The target is Thioesterase domain-containing protein.

Target sequence: MPSDKLTQAQLDHILNTDAPFSAHYGFIVEEFDKGTATIRLPYDTRHIRPGGTISGPAMFALADFGMYVAVMGAIGPVALAVTTNMTIDFLRKPAERDLIADVRLIKLGKRLAIGRVEIRAEGEDDMCAHVTGTYSIPPQ

Starting binder sequence: HYNLSKEQLREIQKAFFEFMMRKLEEAEREHERRVREGEVSDDAAWSFTFNVDFEEFLEKYLSQ

Backbone model:
Amino acid sequence: MPSDKLTQAQLDHILNTDAPFSAHYGFIVEEFDKGTATIRLPYDTRHIRPGGTISGPAMFALADFGMYVAVMGAIGPVALAVTTNMTIDFLRKPAERDLIADVRLIKLGKRLAIGRVEIRAEGEDDMCAHVTGTYSIPPQ
Amino acid sequence: HYNLSKEQLREIQKAFFEFMMRKLEEAEREHERRVREGEVSDDAAWSFTFNVDFEEFLEKYLSQ
């Protein structure tokens, strides 16, 4: 097989066919590589709690989407990984701005991928949420 | 020993994701209630965790 790195065209195709929930949130993949990704969640009234902040479920969806991208970047366009474990720590209310998720795989094994996601409102240094997740990789 | 199509696996994954989203929504509403009632401060950090053995989940899903 050629290089393990996904191209942007391959990623766009997979996301259009295999991740339809991303259209609801409007996630934007700003960067990705083998085991890393940077995802933007646009500030949008559809996923904002009363009081103007992006909801916990939206942040969870952002983290899960980012992990999906990072895993595919690492092992190519294969059968979807299944999340088996996740902890999300809501550290502070996010500012009323787009959220940026920075994703990094901590461990990539044959059957498991473990990653970390740091979520920040754009322009802020402090995380509003921190995520650790484990994905099961189906046998090939 | 499961013989799943790619589409069946995707359907199961979607169902699992939707289940987790509902559980998180419930946890967030409970946290918000606790803040409103003064049980925790408005700036308190909180966490949501799930841990599922996928093979056990799959067995239960297929035995319905």

All structures and binding effects described here are computed predictions, and none has been measured.

In the starting binder, which is the first reference, p.Phe17Tyr + p.Asp43Val is predicted to reduce binding sharply. Binder Phe17, in the first helix, rests against target Phe21, Phe60 and Ala61, while binder loop residue Asp43 only grazes target Leu91. The variant cannot be placed reliably on the target. A hydroxyl may be unwelcome in that nonpolar patch, but the two edits cannot be separated.

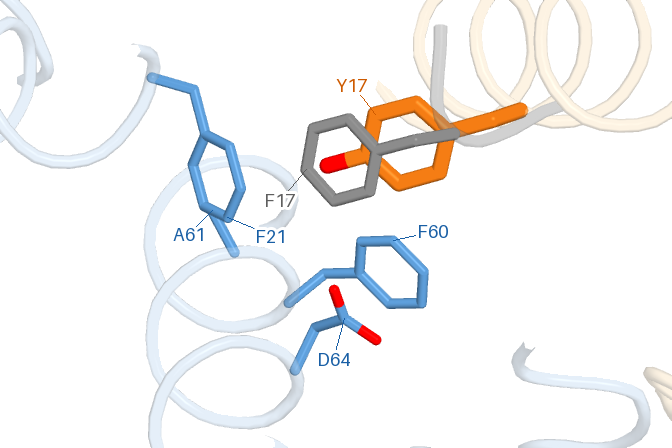
The p.Phe17Tyr edit overlaid on the reference pose near target Phe21, Phe60 and Ala61, with the old side chain gray, the new one orange and target residues blue. These views use one predicted model apiece and draw its polar contacts as dashes; the text follows the consensus of the predictions, so the two can differ.

The p.Gln13Arg variant's modelled grip on the target is about as tight as before. In the binder's first helix, Gln13 lies against target Leu80. Arginine keeps that contact, reaches target Val82 and hydrogen-bonds to the backbone of target Asp18, Ala79 and Ala81. The cost of taking a charged group out of water may offset these gains. The reference stays.

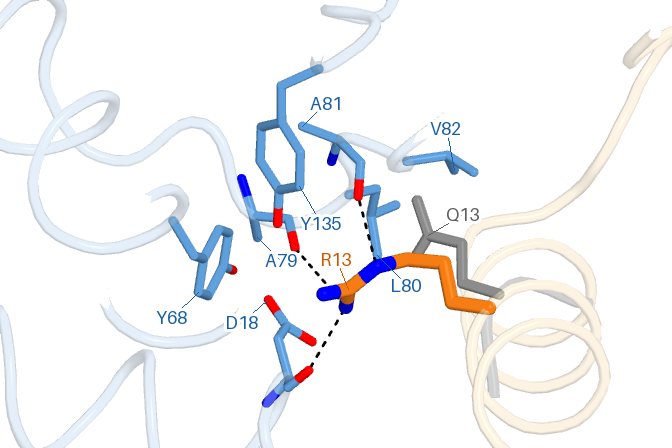
The p.Gln13Arg edit among target Asp18, Ala79, Leu80, Ala81 and Val82.

Built from the reference, the p.Phe16Tyr variant is predicted to be the stronger binder. Phe16, in the binder's first helix, leans on target Thr83. Tyrosine instead lies against target Val82 and hydrogen-bonds to the Thr83 backbone. Anchoring the ring to this strand plausibly explains the gain, even though binder Arg10 and Glu28 lose their salt bridges to target Asp18 and Arg49. This variant becomes the reference.

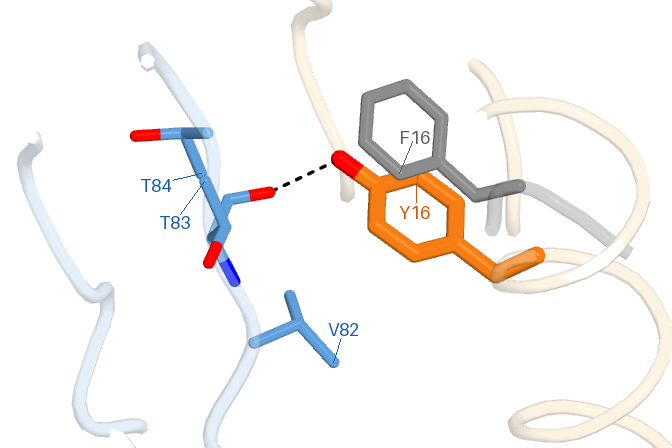
The p.Phe16Tyr edit beside target Val82, Thr83 and Thr84.

My read on p.Glu25Asp + p.Phe48Ile is a large loss in predicted affinity. Binder helix position 25 trades contact with target Pro57 for a salt bridge to target Arg49. In the binder's strand, Ile48 keeps the backbone pairing with target Ile88 but loses the ring's packing against target Phe60 and Ile88. The new charge pair apparently cannot make up for the lost packing.

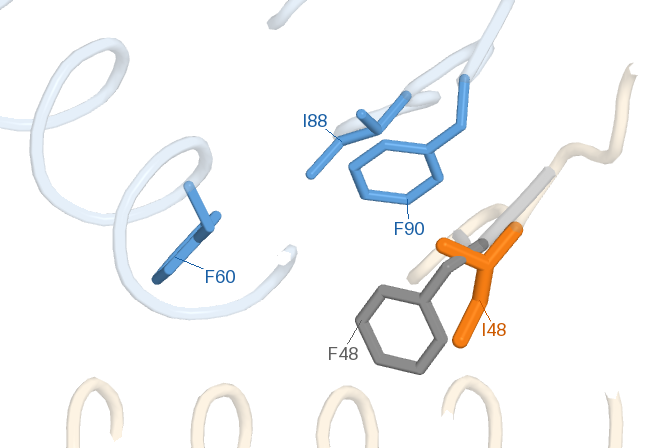
The p.Phe48Ile edit with target Phe60, Ile88 and Phe90.

In this binder, p.Ala45Met + p.Phe50Ala reduces computed binding. Binder loop residue Met45 settles against target Leu91, which alanine hardly reaches, and strand position 50 keeps its backbone bond to target Met86. Nearby, binder Phe48 loses contact with target Phe60. Removing the Phe50 ring may loosen this hydrophobic cluster, though neither edit is tested alone.

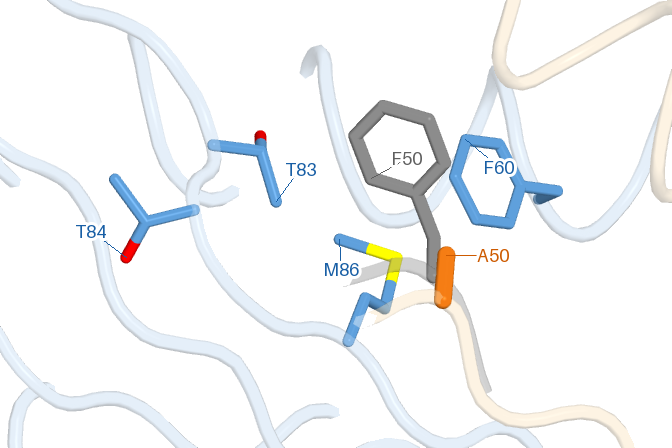
The p.Phe50Ala edit near target Phe60, Thr83, Thr84 and Met86.

The p.Phe48Ile variant's predicted grip is looser than the reference's. Again the binder strand stays paired with target Ile88, while side-chain contact with target Phe60 and Ile88 disappears. Isoleucine is hydrophobic and suits a strand, but seems to lack the ring's reach. The loss is smaller than with p.Glu25Asp alongside, suggesting that the aspartate adds a cost in that pair.

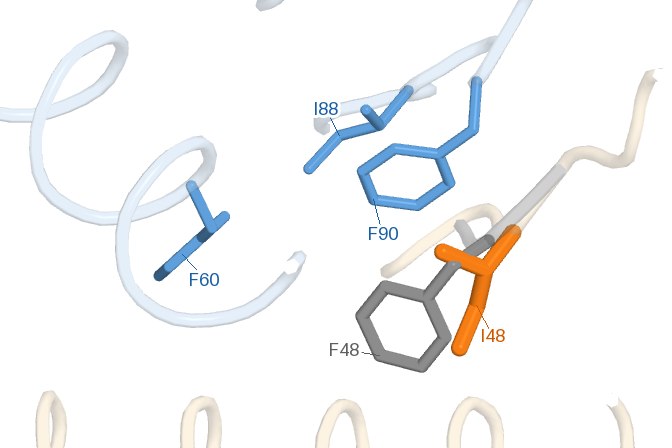
The lone p.Phe48Ile edit beside target Phe60, Ile88 and Phe90.

Made from the same reference, p.Phe17Arg + p.Phe48Ile is modelled as the weaker binder. Binder Arg17 still touches target Phe21, but exchanges phenylalanine's contacts with target Tyr25 and Ala61 for a salt bridge to target Asp64. Binder Ile48 loses packing as before. Since p.Phe48Ile alone gives a similar setback, the arginine shows no clear effect beyond failing to rescue it.

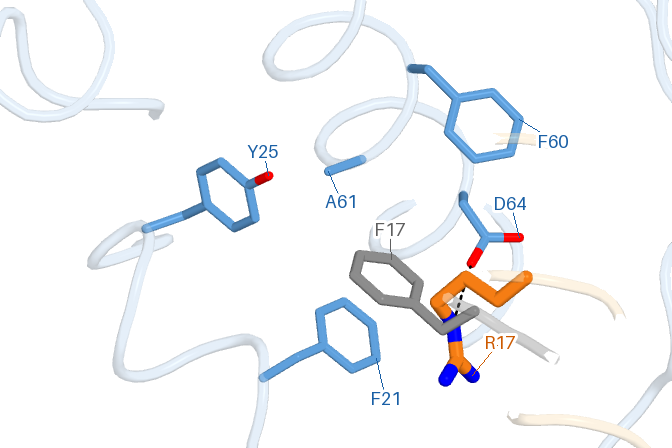
The p.Phe17Arg edit among target Phe21, Tyr25, Ala61 and Asp64.

For p.Asn51Gln, I read the prediction as probably no real difference in affinity. Binder strand residue Asn51 only brushes target Thr84 and Asn85, and the longer glutamine forms a hydrogen bond to that Asn85. Such a bond may do little more than replace one to water. The edit is not kept.

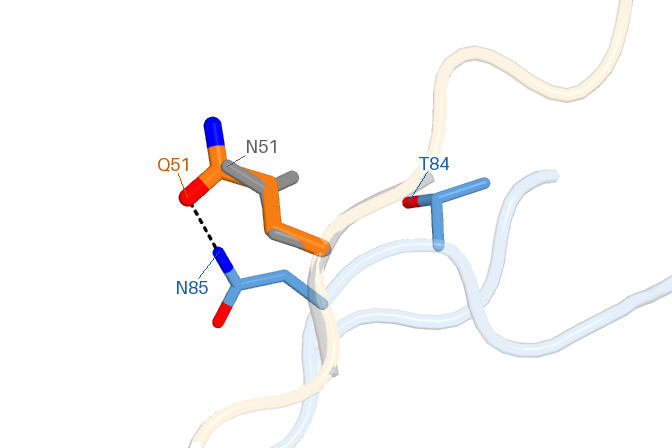
The p.Asn51Gln edit next to target Thr84 and Asn85.

In this binder, p.Gln13Ala does not appreciably alter predicted binding. In the current reference, binder Gln13 merely skims target Asp18, Phe21, Leu80 and Ala81, and alanine retains a faint touch on Leu80. The glutamine appears to contribute little, so trimming it costs little. The reference is unchanged.

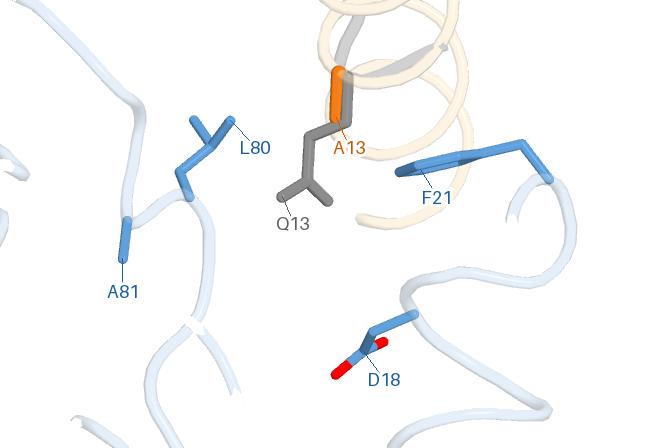
The p.Gln13Ala edit with target Asp18, Phe21, Leu80 and Ala81.

The p.Leu9Glu + p.Gln13Arg variant's computed grip is tighter than before. Early in the binder's first helix, Glu9 keeps leucine's contact with target Leu80 and adds target Ala79. Binder Arg13 lies against target Phe21 and Tyr68, aromatic rings that can suit its flat charged group, and hydrogen-bonds to the target Ala81 backbone. Binder Ile12 also gains contact with target Leu80. Arginine alone is neutral in the starting binder, so the gain may come from Glu9, from the pair, or from arginine in the presence of Tyr16. Both edits enter the reference.

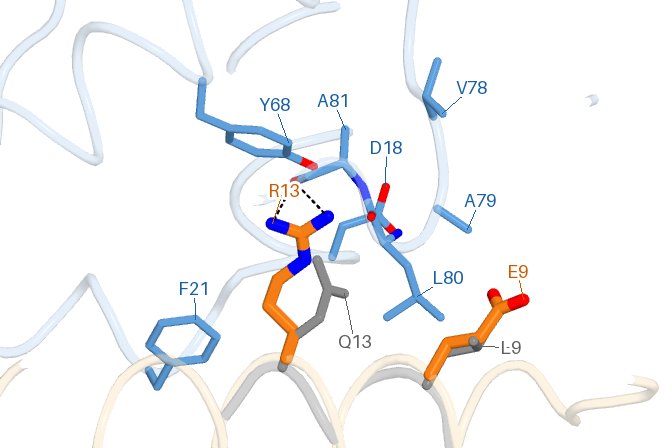
The p.Leu9Glu + p.Gln13Arg edits near target Phe21, Tyr68, Ala79, Leu80 and Ala81.

Built from this new reference, p.Leu24Pro is expected to be the stronger binder. Binder Leu24 contacts target Pro57, Phe60 and Phe90, and proline keeps only Pro57 and Phe60. Elsewhere, binder Phe50 gains packing against target Phe60 and Thr83, and binder Met20 against target Asp64, while binder Tyr16 and Phe17 shed some. Proline usually strains or bends a helix, so a shift in how the first helix sits may explain what the local contacts do not. The edit is carried forward.

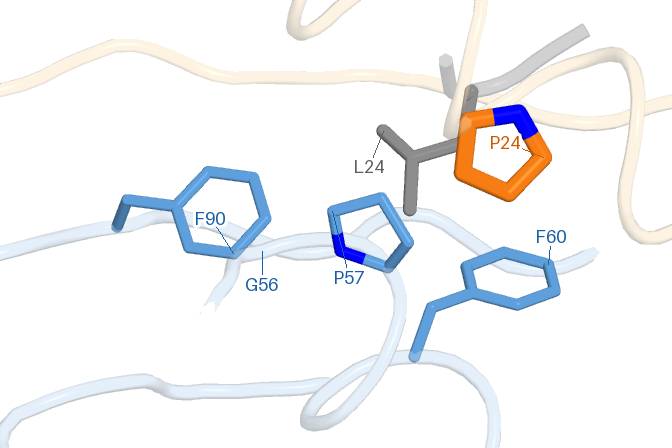
The p.Leu24Pro edit beside target Gly56, Pro57, Phe60 and Phe90.

My read on p.Lys14Tyr is probably no real change in modelled affinity. Binder helix residue Lys14 rests on target Phe21, whereas tyrosine only grazes target Pro20. The ring finds no snug site, and the lysine's contact seems dispensable. The reference keeps lysine.

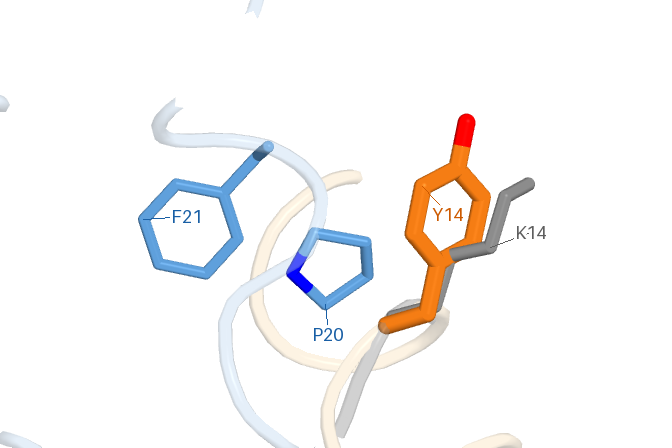
The p.Lys14Tyr edit near target Pro20 and Phe21.

In this binder, p.Phe17Leu leaves predicted binding about the same. By now binder Phe17 packs only against target Phe21, and leucine holds that contact while adding target Pro20. A medium-sized hydrophobic side chain seems sufficient in this setting, but the edit is not adopted.

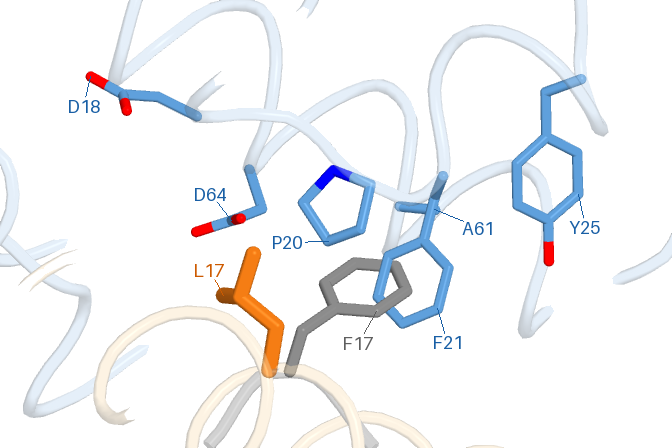
The p.Phe17Leu edit among target Pro20, Phe21, Tyr25 and Ala61.

The p.Asp42Glu variant's expected grip is no tighter or looser than before. Either acid in this binder loop forms a salt bridge with target Lys93, whose flexible side chain probably accommodates the extra length. A further bridge from binder Glu55 to target Arg111 brings no evident benefit, and aspartate stays.

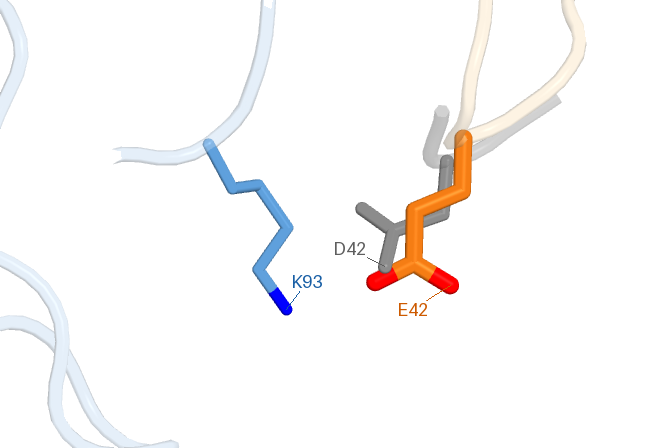
The p.Asp42Glu edit beside target Lys93.

Derived from the reference, p.Arg13Ile + p.Phe17Gln is predicted to be the weaker binder. Binder Ile13 touches target Leu80 but gives up arginine's packing against target Phe21 and Tyr68, and its side chain cannot hydrogen-bond to the backbone of target Ala79 and Ala81. Binder Gln17 still meets target Phe21, though with a more polar group. Binder Glu9 and Ile12 also lose contacts with the target loop. Either edit could be responsible.

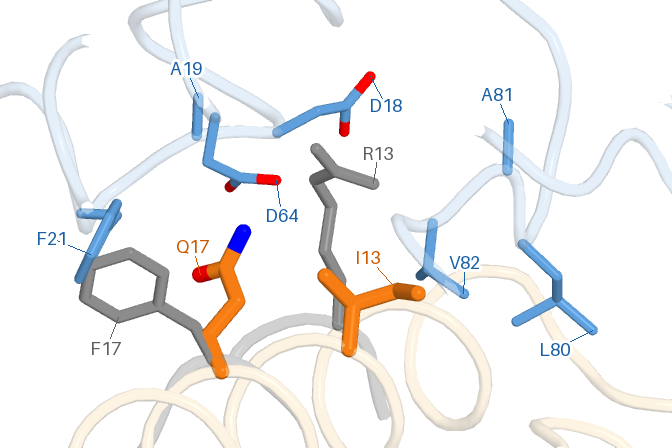
The p.Arg13Ile + p.Phe17Gln edits with target Phe21, Leu80 and Ala81.

For p.Tyr16Trp + p.Phe17Arg, my read of the prediction is a loss in affinity. Binder Trp16 preserves the contact with target Val82 and the bond to the target Thr83 backbone. Binder Arg17 stays against target Phe21 and adds salt bridges to target Asp18 and Asp64, while binder Arg13 loses its hold on Phe21. Partly burying a charge near another arginine may cost more than the bridges return, although tryptophan's bulk could also matter.

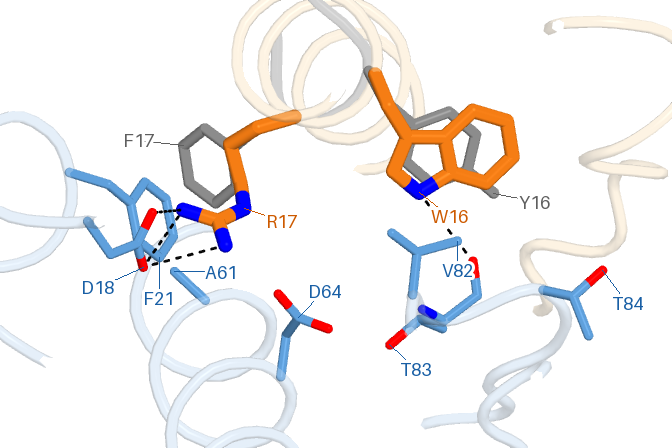
The p.Tyr16Trp + p.Phe17Arg edits near target Asp18, Phe21, Asp64, Val82 and Thr83.

In this binder, p.Glu32Asp has no real effect on computed binding. Late in the binder's first helix, the shorter acid maintains glutamate's salt bridge to target Arg49, suggesting that either length serves. The reference retains glutamate.

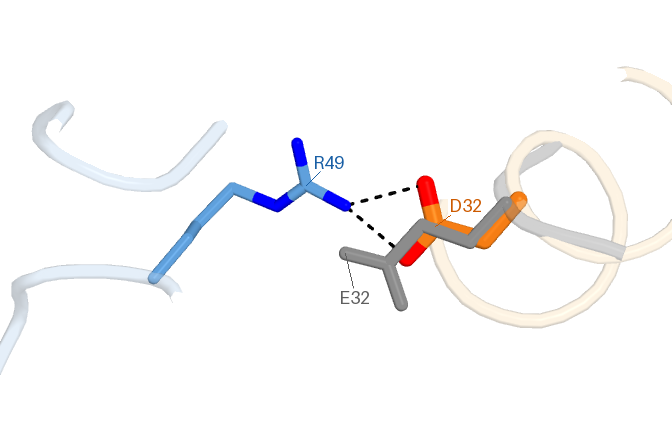
The p.Glu32Asp edit next to target Arg49.

The p.Ala45Pro variant's predicted grip is much the same as before. Binder Ala45 lies at the fringe of target Phe90 and Leu91, and proline makes fuller contact with Leu91. The binder loop tolerates the rigid residue, but this peripheral contact seems worth little, and alanine stays.

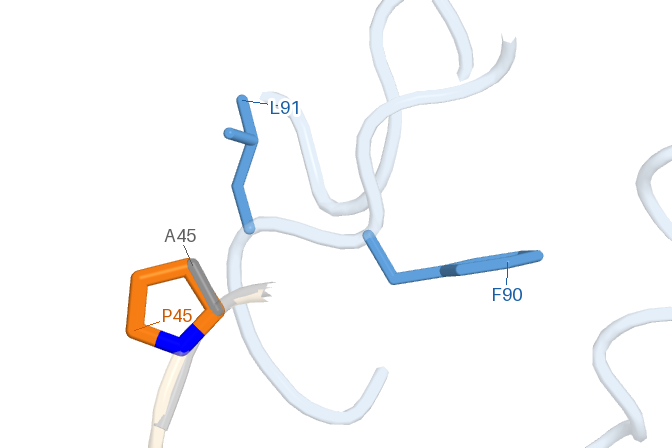
The p.Ala45Pro edit beside target Phe90 and Leu91.

Built from the reference, p.Asn51Ser is modelled as neither stronger nor weaker. In this reference, binder Asn51 hydrogen-bonds to target Asn85, and serine does likewise. Together with the glutamine result, this suggests a strand position that accepts polar side chains of several sizes. The edit is not kept.

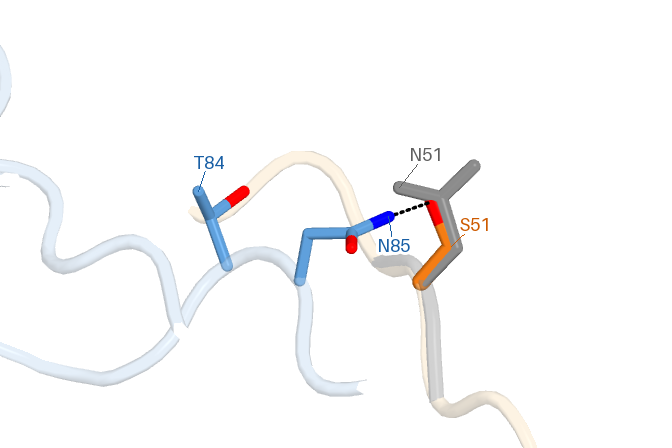
The p.Asn51Ser edit with target Thr84 and Asn85.

The best design overall carries p.Leu9Glu + p.Gln13Arg + p.Phe16Tyr + p.Leu24Pro. Its interface is confidently modelled, and it ranks far above the start in predicted binding.

Final binder sequence: HYNLSKEQEREIRKAYFEFMMRKPEEAEREHERRVREGEVSDDAAWSFTFNVDFEEFLEKYLSQ

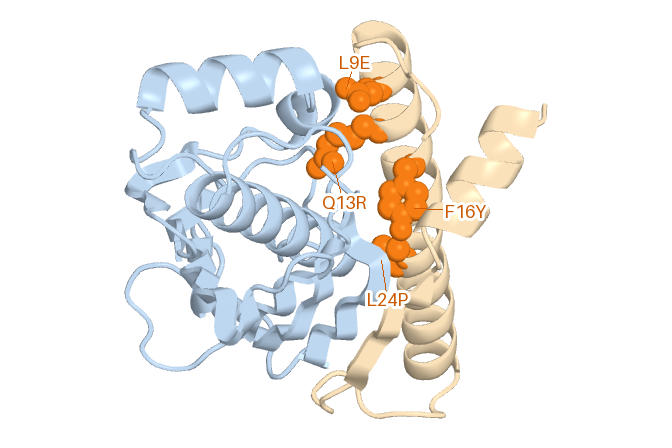
The whole final complex, with the target pale blue, the binder pale orange and side chains that differ from the start as orange spheres.

The predictions favor a binder that pairs a strand with the target's strand from Thr84 to Phe90 and lays a helix across target Phe21, Pro57 and Phe60. Binder Trp46, Phe48, Phe50 and Val52 supply the backbone pairing, but side chains matter too. Position 48 does better with a ring that reaches target Phe60 and Ile88, and position 50 probably benefits from its ring as well.

On the binder helix, the predictions favor tyrosine at 16, bonded to the target Thr83 backbone, and a nonpolar residue such as phenylalanine or leucine at 17. They also favor Glu9 together with Arg13 against the target loop from Ala79 to Ala81. Binder Met20, Met21 and Pro24 cover target Phe60, although the proline's benefit may be peculiar to this scaffold. Either acid serves at binder positions 32 and 42, opposite target Arg49 and Lys93, and binder positions 14, 45 and 51 tolerate the substitutions tried.

The clearest thing to avoid is trading the binder's Phe48 ring for isoleucine. Polar or charged residues at binder position 17, aspartate at 25 and alanine at 50 are also suspect, though each appears only alongside another edit. In these predictions, an added salt bridge or hydrogen bond is no assurance of a gain, especially when hydrophobic packing is lost with it.